User: The target is an acylphosphatase from an unclassified Reichenbachiella: MSSMEIGKSIIVKGKVQGVFFRASTYEVAERLGLTGWVMNRPDGSVEIEAHGDVADLAELVVWCGTGSEFSHVEEVVASDLLYEPSYDTFEIRY

The starting binder is an antibody Fv: VH: QVQLVQSGAEVKKPGASVKVSCRASGYTVTDSVISWVRQAPGQGLEWMGWILAKKRVKDYSQKLQGRVTMTTDTSTNTVYMELRTLQSDDTAVYYCARDTYSDYYGYYYSSMDVWGQGTTVTVSS VL: DVVMTQSPLSLPVTLGQPASISCRSSQSYQDSRGKTDLNWFQQGPGQSPRRLIYKISERSSGVPDRFSGSGSGTDFTLKISRVEAEDVGVYYCMQNPGFLPTFGGGTKVEIK

Computed backbone of the complex, before any changes:
């Protein structure tokens, strides 16, 4: 079984802080075997960098449009990373 | 019958913006992914990005990140692509195309099975 | 990234004769089901592209059976068993791993 690994930068806007969005992202990323991080930004958005199989990353990006149970997602914008990240785990950054 | 009908040709100056529409008929546009693809004169096909309107998710090609915005108007069953800060090498025919997404498998089954007729954008000084 | 390389770039053919177009990907890709979704598109002069083949060998609705696709791994082929006048145009292969469409450079088919 072959896979294509890439990195994605994802910005999530809406009511996405204080609603367990980062914790939910962590759970999804772990299930998908992705590495990287998720953090709250000062402007109220959530920022994610993730690396792994291209199909698993697509699933994460699409999931961000749903978000956590109490979130209200208004927009998700993704793009490929310019660099190849070297993360061992997926972590929540504070 | 499923169709994608695009807005008409545009002539622009460098530095301007263009907004191309893609209206779906025969199905609800939020039920699919819409990709945008452009083709410079005499050149091949270049993917620009896609939008999944149902989930408000967009993925832009790295080359165009920062200059492109894709939006949806669900009341008119229409997707828009806006390209800003136009340069002469943005002269191309711009296409919208329908992709299929399956929630059950998290991956694509039917790539670009329906295409719009194309919108010619000419950028000249 | 996956690079899709087509050959030949230009293919002059005689009406009624077969034509064969090659597409090679820089790396093998399979989805979660172990399948490769290799697509072929036909673009006639002044027209938008039309999908001919998906999943390597499946003909799209309305596509004549003179078109066939084959291949595996990194090597794929589109064949036209008997070229007709309406077959002129540019043919593109494409894979769409994780909604990241990657097109070949195209093969222009012309009648001699």
């Amino acid at each position: 079984m072959s896979s294509m690994e890439i990195g994605k930068s994802i910005i999530v806007k809406g009511k996405v802080q204080g609603v367990f969005f980062r914790a939910s992202t962590y759970e999804v990323a772990e299930r998908l075997g992705l590495t990287g991080w998720v953090m709250n930004r000062p402007d109220g958005s959530v920022e994610i960098e993730a690396h792994g199989d291209v199909a698993d990353l697509a699933e994460l990006v699409v999931w961000c449009g749903t978000g956590s149970e109490f979130s209200h997602v208004e927009e998700v914008v993704a793009s490929d990373l310019l660099y190849e990240p070297s993360y061992d785990t997926f972590e929540i950054r504070y | 019958q499923v169709q994608l009908v695009q807005s008409g040709a545009e002539v622009k100056k460098p530095g301007a913006s263009v907004k191309v529409s893609c209206r779906a008929s025969g199905y609800t546009v939020t039920d699919s992914v819409i990709s945008w693809v452009r083709q410079a004169p005499g050149q091949g096909l270049e993917w620009m990005g896609w939008i999944l309107a149902k989930k408000r998710v967009k993925d832009y090609s790295q080359k165009l990140q920062g200059r492109v915005t894709m939006t949806t108007d669900t009341s008119t069953n229409t997707v828009y692509m806006e390209l800003r800060t136009l340069q002469s090498d943005d002269t191309a025919v711009y296409y919208c195309a329908r992709d299929t997404y399956s929630d059950y498998y998290g991956y694509y089954y039917s790539s670009m099975d329906v295409w719009g007729q194309g919108t010619t954008v000419t950028v000249s000084s | 990234d996956v690079v899709m390389t087509q050959s030949p770039l230009s293919l002059p053919v005689t009406l009624g004769q077969p034509a064969s177009i090659s597409c090679r990907s820089s790396q093998s890709y399979q989805d979660s089901r172990g399948k490769t979704d290799l697509n072929w598109f036909q673009q006639g002069p002044g027209q938008s592209p039309r999908r001919l083949i998906y999943k390597i060998s499946e003909r799209s609705s309305g596509v004549p059976d003179r078109f066939s696709g084959s291949g595996s791994g990194t090597d794929f082929t589109l064949k036209i068993s008997r070229v007709e006048a309406e077959d002129v145009g540019v043919y593109y292969c494409m894979q769409n791993p994780g909604f990241l469409p990657t097109f070949g450079g195209g093969t222009k088919v012309e009648i001699k």

Where do they meet?

Reply: Measured binding data play no part here; every structure and outcome is predicted. Numbering is sequential along each chain. The site covers the target's helix from Val54 to Thr66, its strand from Val73 to Asp80 and its N-terminal stretch. Heavy-chain CDR-H2 pairs with the strand and leans on the helix, while the light chain meets the N-terminal stretch.

User: True or false: heavy-chain Ala53→Pro would boost predicted affinity.

Reply: True, predicted affinity goes up. Neither residue at this CDR-H2 position makes steady contact with the target. Proline restricts the backbone, so it may steady the loop in a shape that suits binding. This mutant becomes the working design.

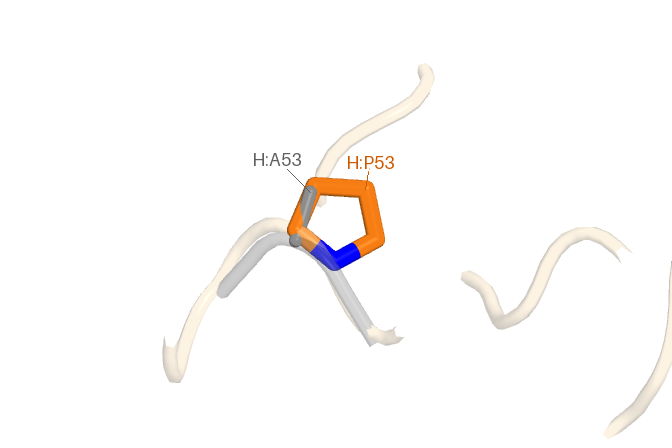
Heavy-chain Ala53→Pro, with no target residue near enough to draw; close-ups show old side chains in gray, new ones in orange and target residues in blue. Each close-up shows one of several predicted models, with close polar atoms joined by dashes; the discussion ignores those that don't recur across predictions.

User: Rate heavy-chain Asp59→Glu + heavy-chain Tyr101→Gly + light-chain Gly98→Asp: helps, hurts or neutral?

Reply: It hurts predicted binding badly, and the edits are dropped. Asp59 normally forms a salt bridge with target Lys8 and rests on Ala78. Tyr101 in CDR-H3 lies against target Val62, and Gly98 in CDR-L3 grazes target Val54, Ala55 and Ala58. The mutant has no reliable placement, so the cause is uncertain, though a charge beside that nonpolar patch could be costly.

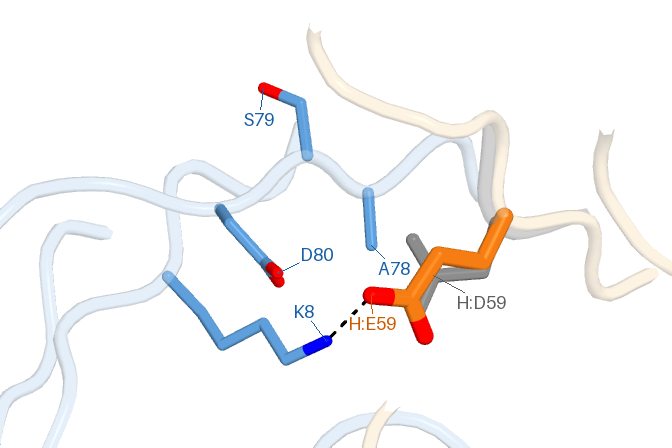
Heavy-chain Asp59→Glu with target Lys8, Ala78, Ser79 and Asp80.

User: Does heavy-chain Tyr107→Phe make the binder less effective?

Reply: No, it is predicted to be about equally effective, so Tyr107 stays. Neither ring holds a contact from this CDR-H3 position, which suggests the hydroxyl is dispensable. Elsewhere, heavy-chain Arg56 gains a hydrogen bond to the target Val73 backbone and light-chain Phe99 meets target Ala58, while heavy-chain Lys55 leaves target Gly65.

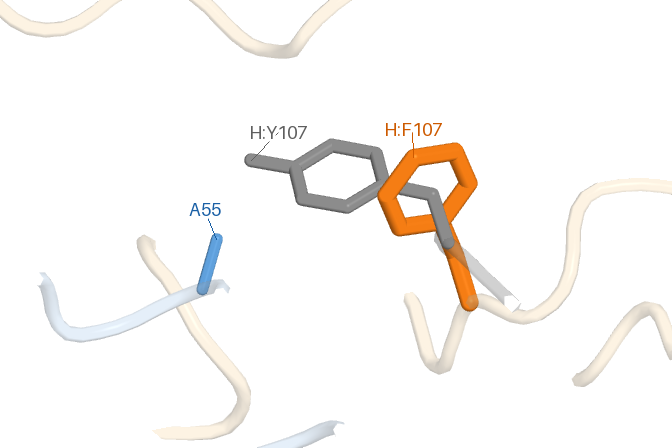
Heavy-chain Tyr107→Phe with target Ala55.

User: Is heavy-chain Thr100→Lys + light-chain Lys35→Asp + light-chain Phe99→Leu better than, worse than or the same as the working design?

Reply: Better, by prediction, and all three edits carry forward. These positions, in CDR-H3, CDR-L1 and CDR-L3, have no lasting target contact before or after. Heavy-chain Tyr101 even loses its packing on target Val62, and light-chain Tyr29 on target Ser3. The contacts don't explain the gain, and no single edit can take credit.

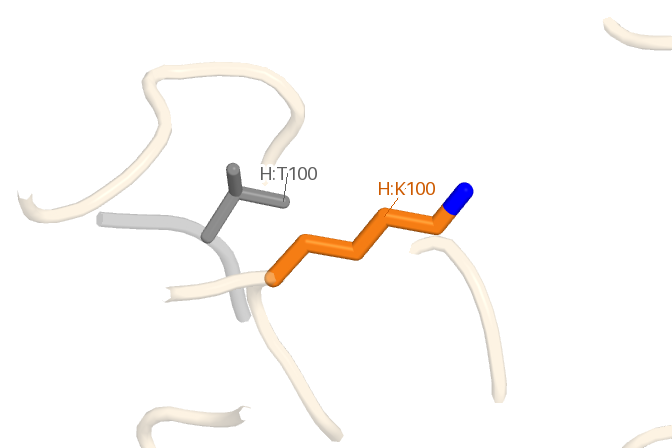
Heavy-chain Thr100→Lys, with no target residue in range.

User: True or false: light-chain Gly98→Val would raise predicted affinity.

Reply: False; predicted affinity falls sharply, so glycine stays. Where glycine only brushes the helix, valine presses on target Ala55 and Ala58. Meanwhile heavy-chain Val57 loses target Val61, and heavy-chain Gln62 loses target Leu82. A side chain here may wedge the partners apart, or the loop may need glycine's backbone freedom.

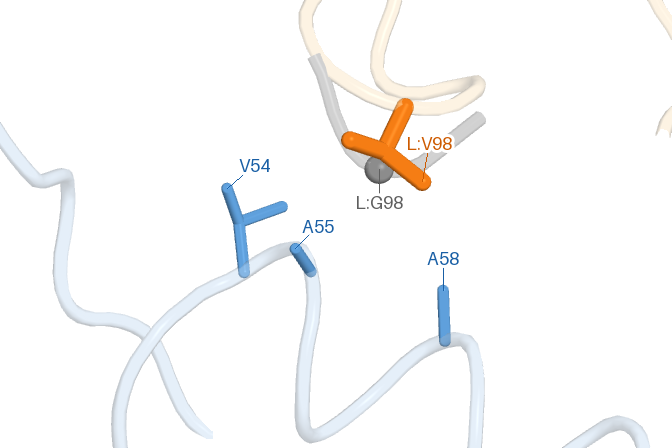
Light-chain Gly98→Val with target Val54, Ala55 and Ala58.

User: Does heavy-chain Leu52→Lys + light-chain Gly98→Ser help, hurt or make no difference?

Reply: It hurts greatly in the prediction, leaving no trustworthy binding arrangement, and is set aside. Leu52 in CDR-H2 ordinarily covers target Val62, a hydrophobic partner ill suited to lysine's charge. Serine also adds a side chain at the apparently tight Gly98 position. Either could be responsible.

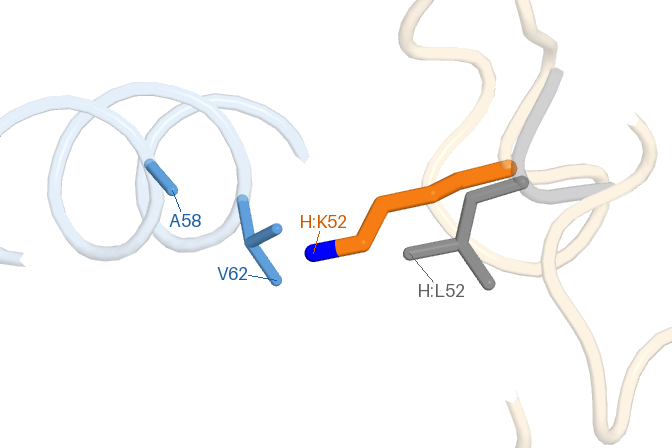
Heavy-chain Leu52→Lys, laid onto the earlier design's pose, with target Ala58 and Val62.

User: Does heavy-chain Val57→Leu + light-chain Gln27→Leu weaken the binder?

Reply: Yes, it is predicted to be far weaker, with its position on the target unresolved. Neither edit is kept. Val57 fits against target Val61 and Val76, between helix and strand, whereas Gln27 in CDR-L1 only skims target Met4. Leucine may be too long for Val57's niche, but the edits are not tested separately.

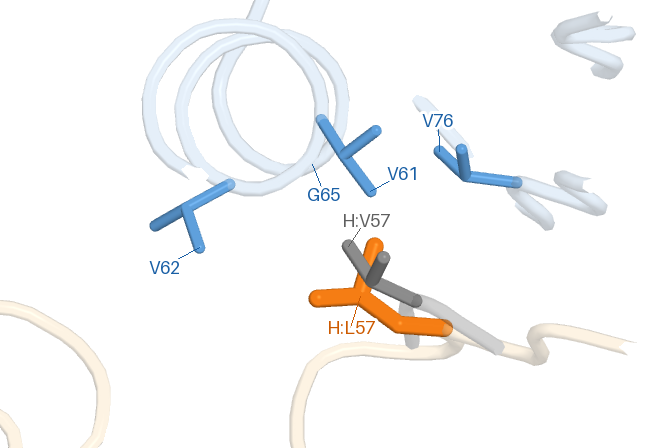
Heavy-chain Val57→Leu with target Val61, Val62, Gly65 and Val76.

User: How does heavy-chain Arg56→Ile + light-chain Tyr29→Met + light-chain Pro97→Leu compare with the working design: better, worse or the same?

Reply: Worse, as modelled, so the working design stands. Ile56 keeps the backbone bond to target Val76 and extends its packing from Glu74 to Val73 and Glu75, but removes a positive charge beside those glutamates. Met29 retains target Met4 and loses Val54, which Leu97 picks up alongside Met4. Light-chain residues 30 to 32 also gain contacts with target Met4, Ala55 and Asp53. The lost charge or aromatic ring may outweigh these additions.

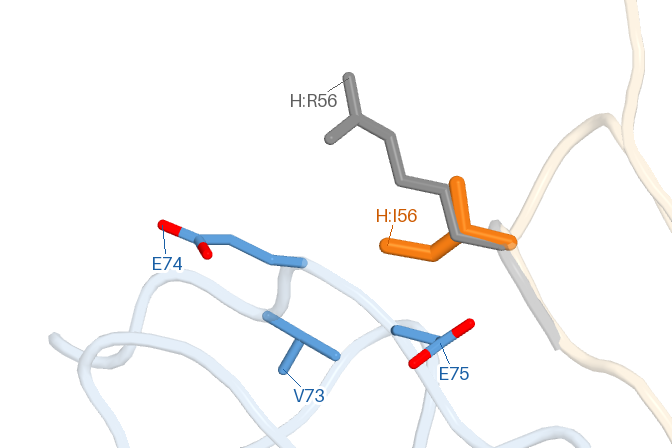
Heavy-chain Arg56→Ile with target Val73, Glu74 and Glu75.

User: True or false: heavy-chain Tyr105→Gly would increase predicted affinity.

Reply: False; predicted affinity stays about level, and the edit is not adopted. This CDR-H3 position has no steady contact either way, so the ring seems to contribute little. Heavy-chain Tyr101 settles back onto target Val62 without evident benefit.

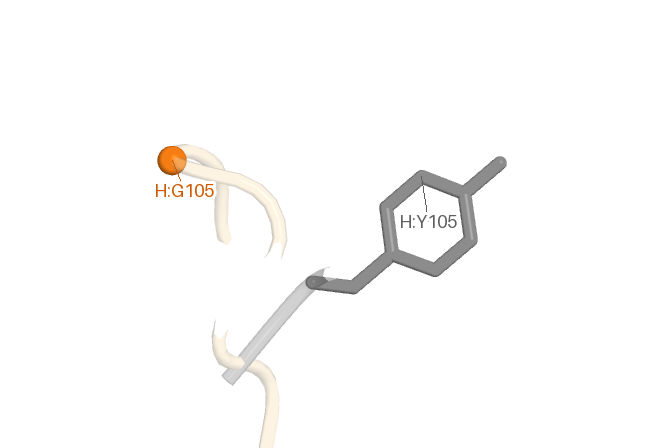
Heavy-chain Tyr105→Gly, with the old binder laid onto the new pose and no target residue close enough to show.

User: Rate heavy-chain Lys58→Tyr + heavy-chain Tyr101→Leu + light-chain Tyr29→His: helps, hurts or neutral?

Reply: Roughly neutral for predicted binding, so nothing carries forward. Tyr58 gives up lysine's salt bridge to target Glu75 but lies along Glu75 and Val77, preserving the backbone bonds to Val76 and Ala78. Leu101 loses a faint touch on target Val62. His29 keeps target Met4 and Val54 and adds a hydrogen bond to Asp53. Light-chain Pro97 and Leu100 also reach target Val54 and Ile6, respectively. Gains and losses may cancel.

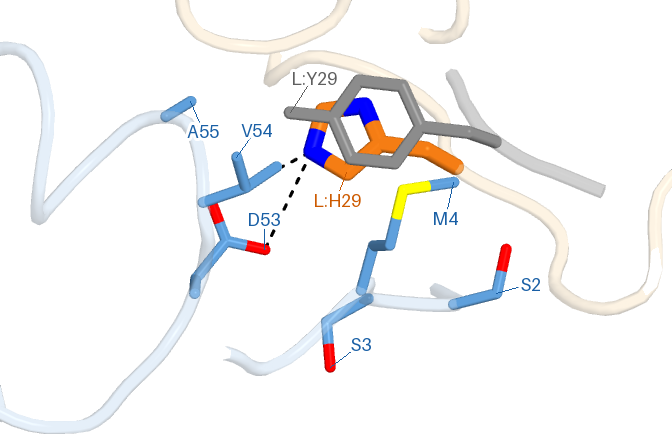
Light-chain Tyr29→His with target Ser2, Ser3, Met4, Asp53, Val54 and Ala55.

User: Does heavy-chain Leu52→Val + Lys55→Ser + Asp59→His make the binder less effective?

Reply: Yes, much less effective by prediction, and the edits are discarded. They disturb three CDR-H2 contacts together: Leu52 on target Val62, Lys55's hydrogen bond to target Thr66, and Asp59's salt bridge with target Lys8. Valine and serine have less reach, and histidine lacks the negative charge. With no dependable model of this complex, those remain possible causes.

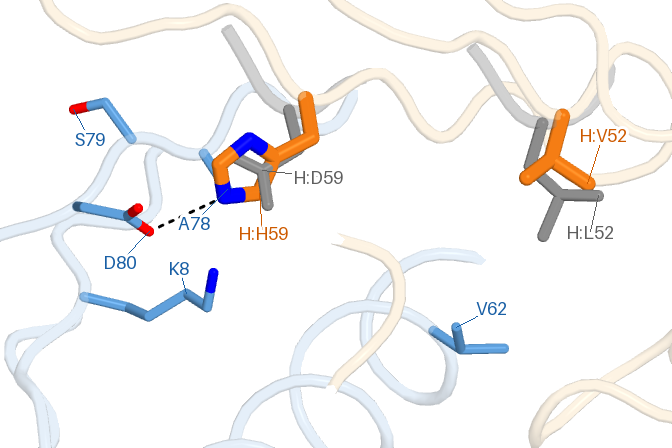
Heavy-chain Asp59→His and Leu52→Val with target Lys8, Val62, Ala78, Ser79 and Asp80.

User: Is heavy-chain Lys55→Tyr + Lys58→Val better, worse or the same?

Reply: Far worse in predicted binding, so both lysines stay. Tyr55 lies on target Val62 and Gly65 but lacks the bond to Thr66. Val58 keeps the backbone pairing and touches target Val77, but loses Glu75 entirely. Light-chain Leu100 gains target Asp80, while heavy-chain Val57 and Gln62 slip off target Val61 and Leu82. The Tyr58 mutant tolerates losing the salt bridge, so suspicion leans toward position 55 or valine's shorter reach.

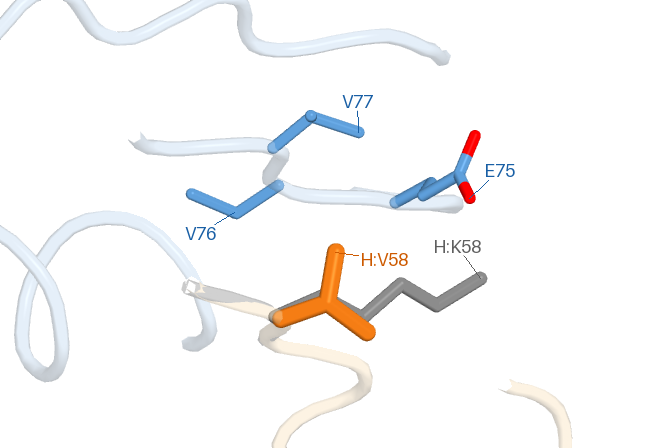
Heavy-chain Lys58→Val with target Glu75, Val76 and Val77.

User: True or false: heavy-chain Lys55→Leu + light-chain Gly98→His would boost predicted affinity.

Reply: False; predicted affinity drops steeply, and the pair is left behind. Leu55 rests on target Gly65 but cannot replace lysine's hydrogen bond to Thr66. His98 pushes against target Val54 and Ala55, which glycine merely grazes. Crowding there would fit the Val98 result, though both edits may contribute.

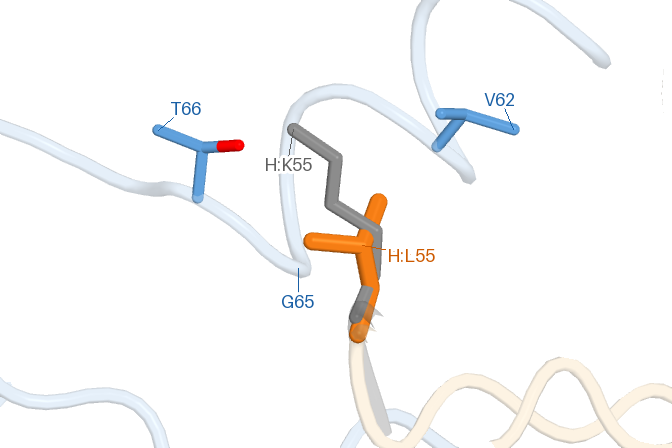
Heavy-chain Lys55→Leu with target Val62, Gly65 and Thr66.

User: Does heavy-chain Tyr108→Ser + light-chain Glu58→Asn help, hurt or make no difference?

Reply: It helps predicted binding, and this mutant becomes the working design. Neither position, in CDR-H3 and CDR-L2 respectively, steadily touches the target before or after. The gains appear in CDR-L1: light-chain Tyr29 meets target Ser3 and hydrogen-bonds to Asp53, and light-chain Gln30 forms a backbone hydrogen bond with target Ser2. Removing bulk may let the loops settle, or removing a negative charge may suit this acidic target; the two edits' shares are unknown.

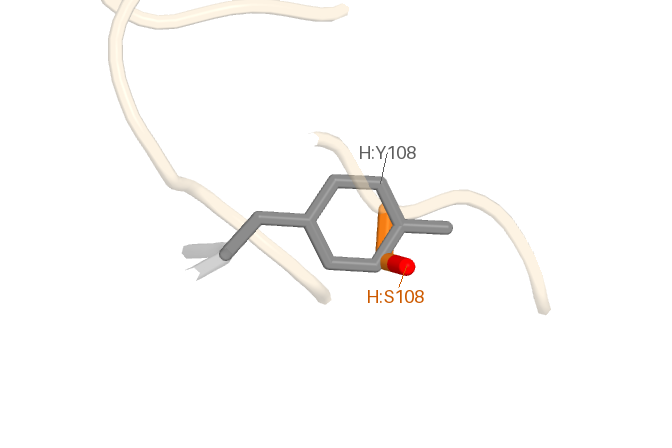
Heavy-chain Tyr108→Ser, with the old binder laid onto the new pose and no target residue near enough to appear.

User: Does light-chain Gln30→Val make the binder less effective?

Reply: No, it is expected to bind about equally well, and Gln30 stays. Both residues form the backbone hydrogen bond with target Ser2, which probably explains why the side chain matters little.

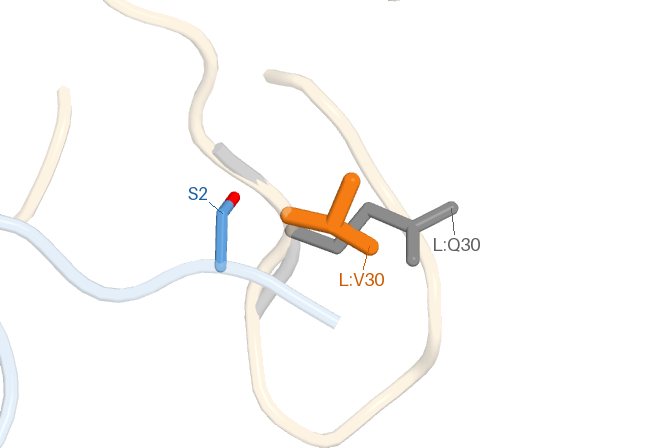
Light-chain Gln30→Val with target Ser2.

User: Is heavy-chain Lys55→His + light-chain Tyr29→Arg + light-chain Ser32→Met better than, worse than or the same as the working design?

Reply: Much worse, by prediction, and it is not kept. His55 retains target Gly65 but loses Val62 and Thr66. Arg29 retains target Met4 but loses Ser3, Val54 and Asp53. Met32, in CDR-L1, trades a glancing touch on target Met1 for equally faint ones on Ala55, Asp56 and Glu59. Light-chain Gln30 and Pro97 also release target Ser2 and Met4. Both chains seem to loosen their hold, so no one edit can be blamed.

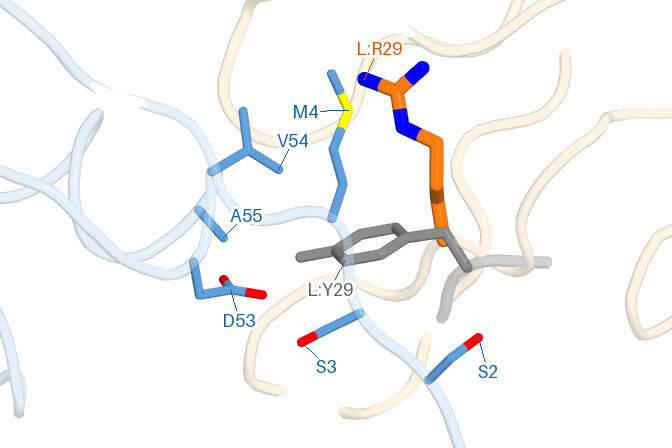
Light-chain Tyr29→Arg with target Ser2, Ser3, Met4, Asp53, Val54 and Ala55.

User: Which design is best overall?

Reply: The one combining heavy-chain Ala53→Pro + Thr100→Lys + Tyr108→Ser with light-chain Lys35→Asp + Glu58→Asn + Phe99→Leu. It is predicted to bind far better than the start, with a confidently modelled interface.

Its sequence is: VH: QVQLVQSGAEVKKPGASVKVSCRASGYTVTDSVISWVRQAPGQGLEWMGWILPKKRVKDYSQKLQGRVTMTTDTSTNTVYMELRTLQSDDTAVYYCARDKYSDYYGYSYSSMDVWGQGTTVTVSS VL: DVVMTQSPLSLPVTLGQPASISCRSSQSYQDSRGDTDLNWFQQGPGQSPRRLIYKISNRSSGVPDRFSGSGSGTDFTLKISRVEAEDVGVYYCMQNPGLLPTFGGGTKVEIK

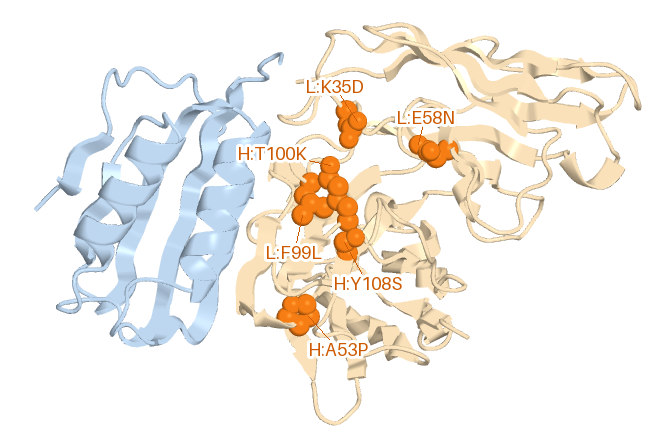
The whole final complex, with the target pale blue, the binder pale orange and side chains that differ from the start as orange spheres.

User: What does this target want from a binder?

Reply: The predictions favor backbone pairing of heavy-chain Arg56, Lys58 and Tyr60 with target Val76 and Ala78. Around that, they favor hydrophobic heavy-chain Leu52 on target Val62, compact Val57 between target Val61 and Val76, long, polar Lys55 reaching target Thr66, and acidic Asp59 facing target Lys8. Positive heavy-chain residues 56 and 58 suit the target's Glu74 and Glu75, although tyrosine at 58 is tolerated in one combination.

In the light chain, they favor a hydrogen-bonding ring at 29, tyrosine or possibly histidine, against target Met4, Asp53 and Val54, with Pro97 alongside and glycine at 98.

They argue against a side chain at light-chain 98 and against replacing heavy-chain Leu52, Lys55, Val57 or Asp59, though only Gly98→Val is tested alone among these. Extra contacts are no guarantee: every predicted improvement comes from loop positions without steady target contact, with the contacting residues left intact.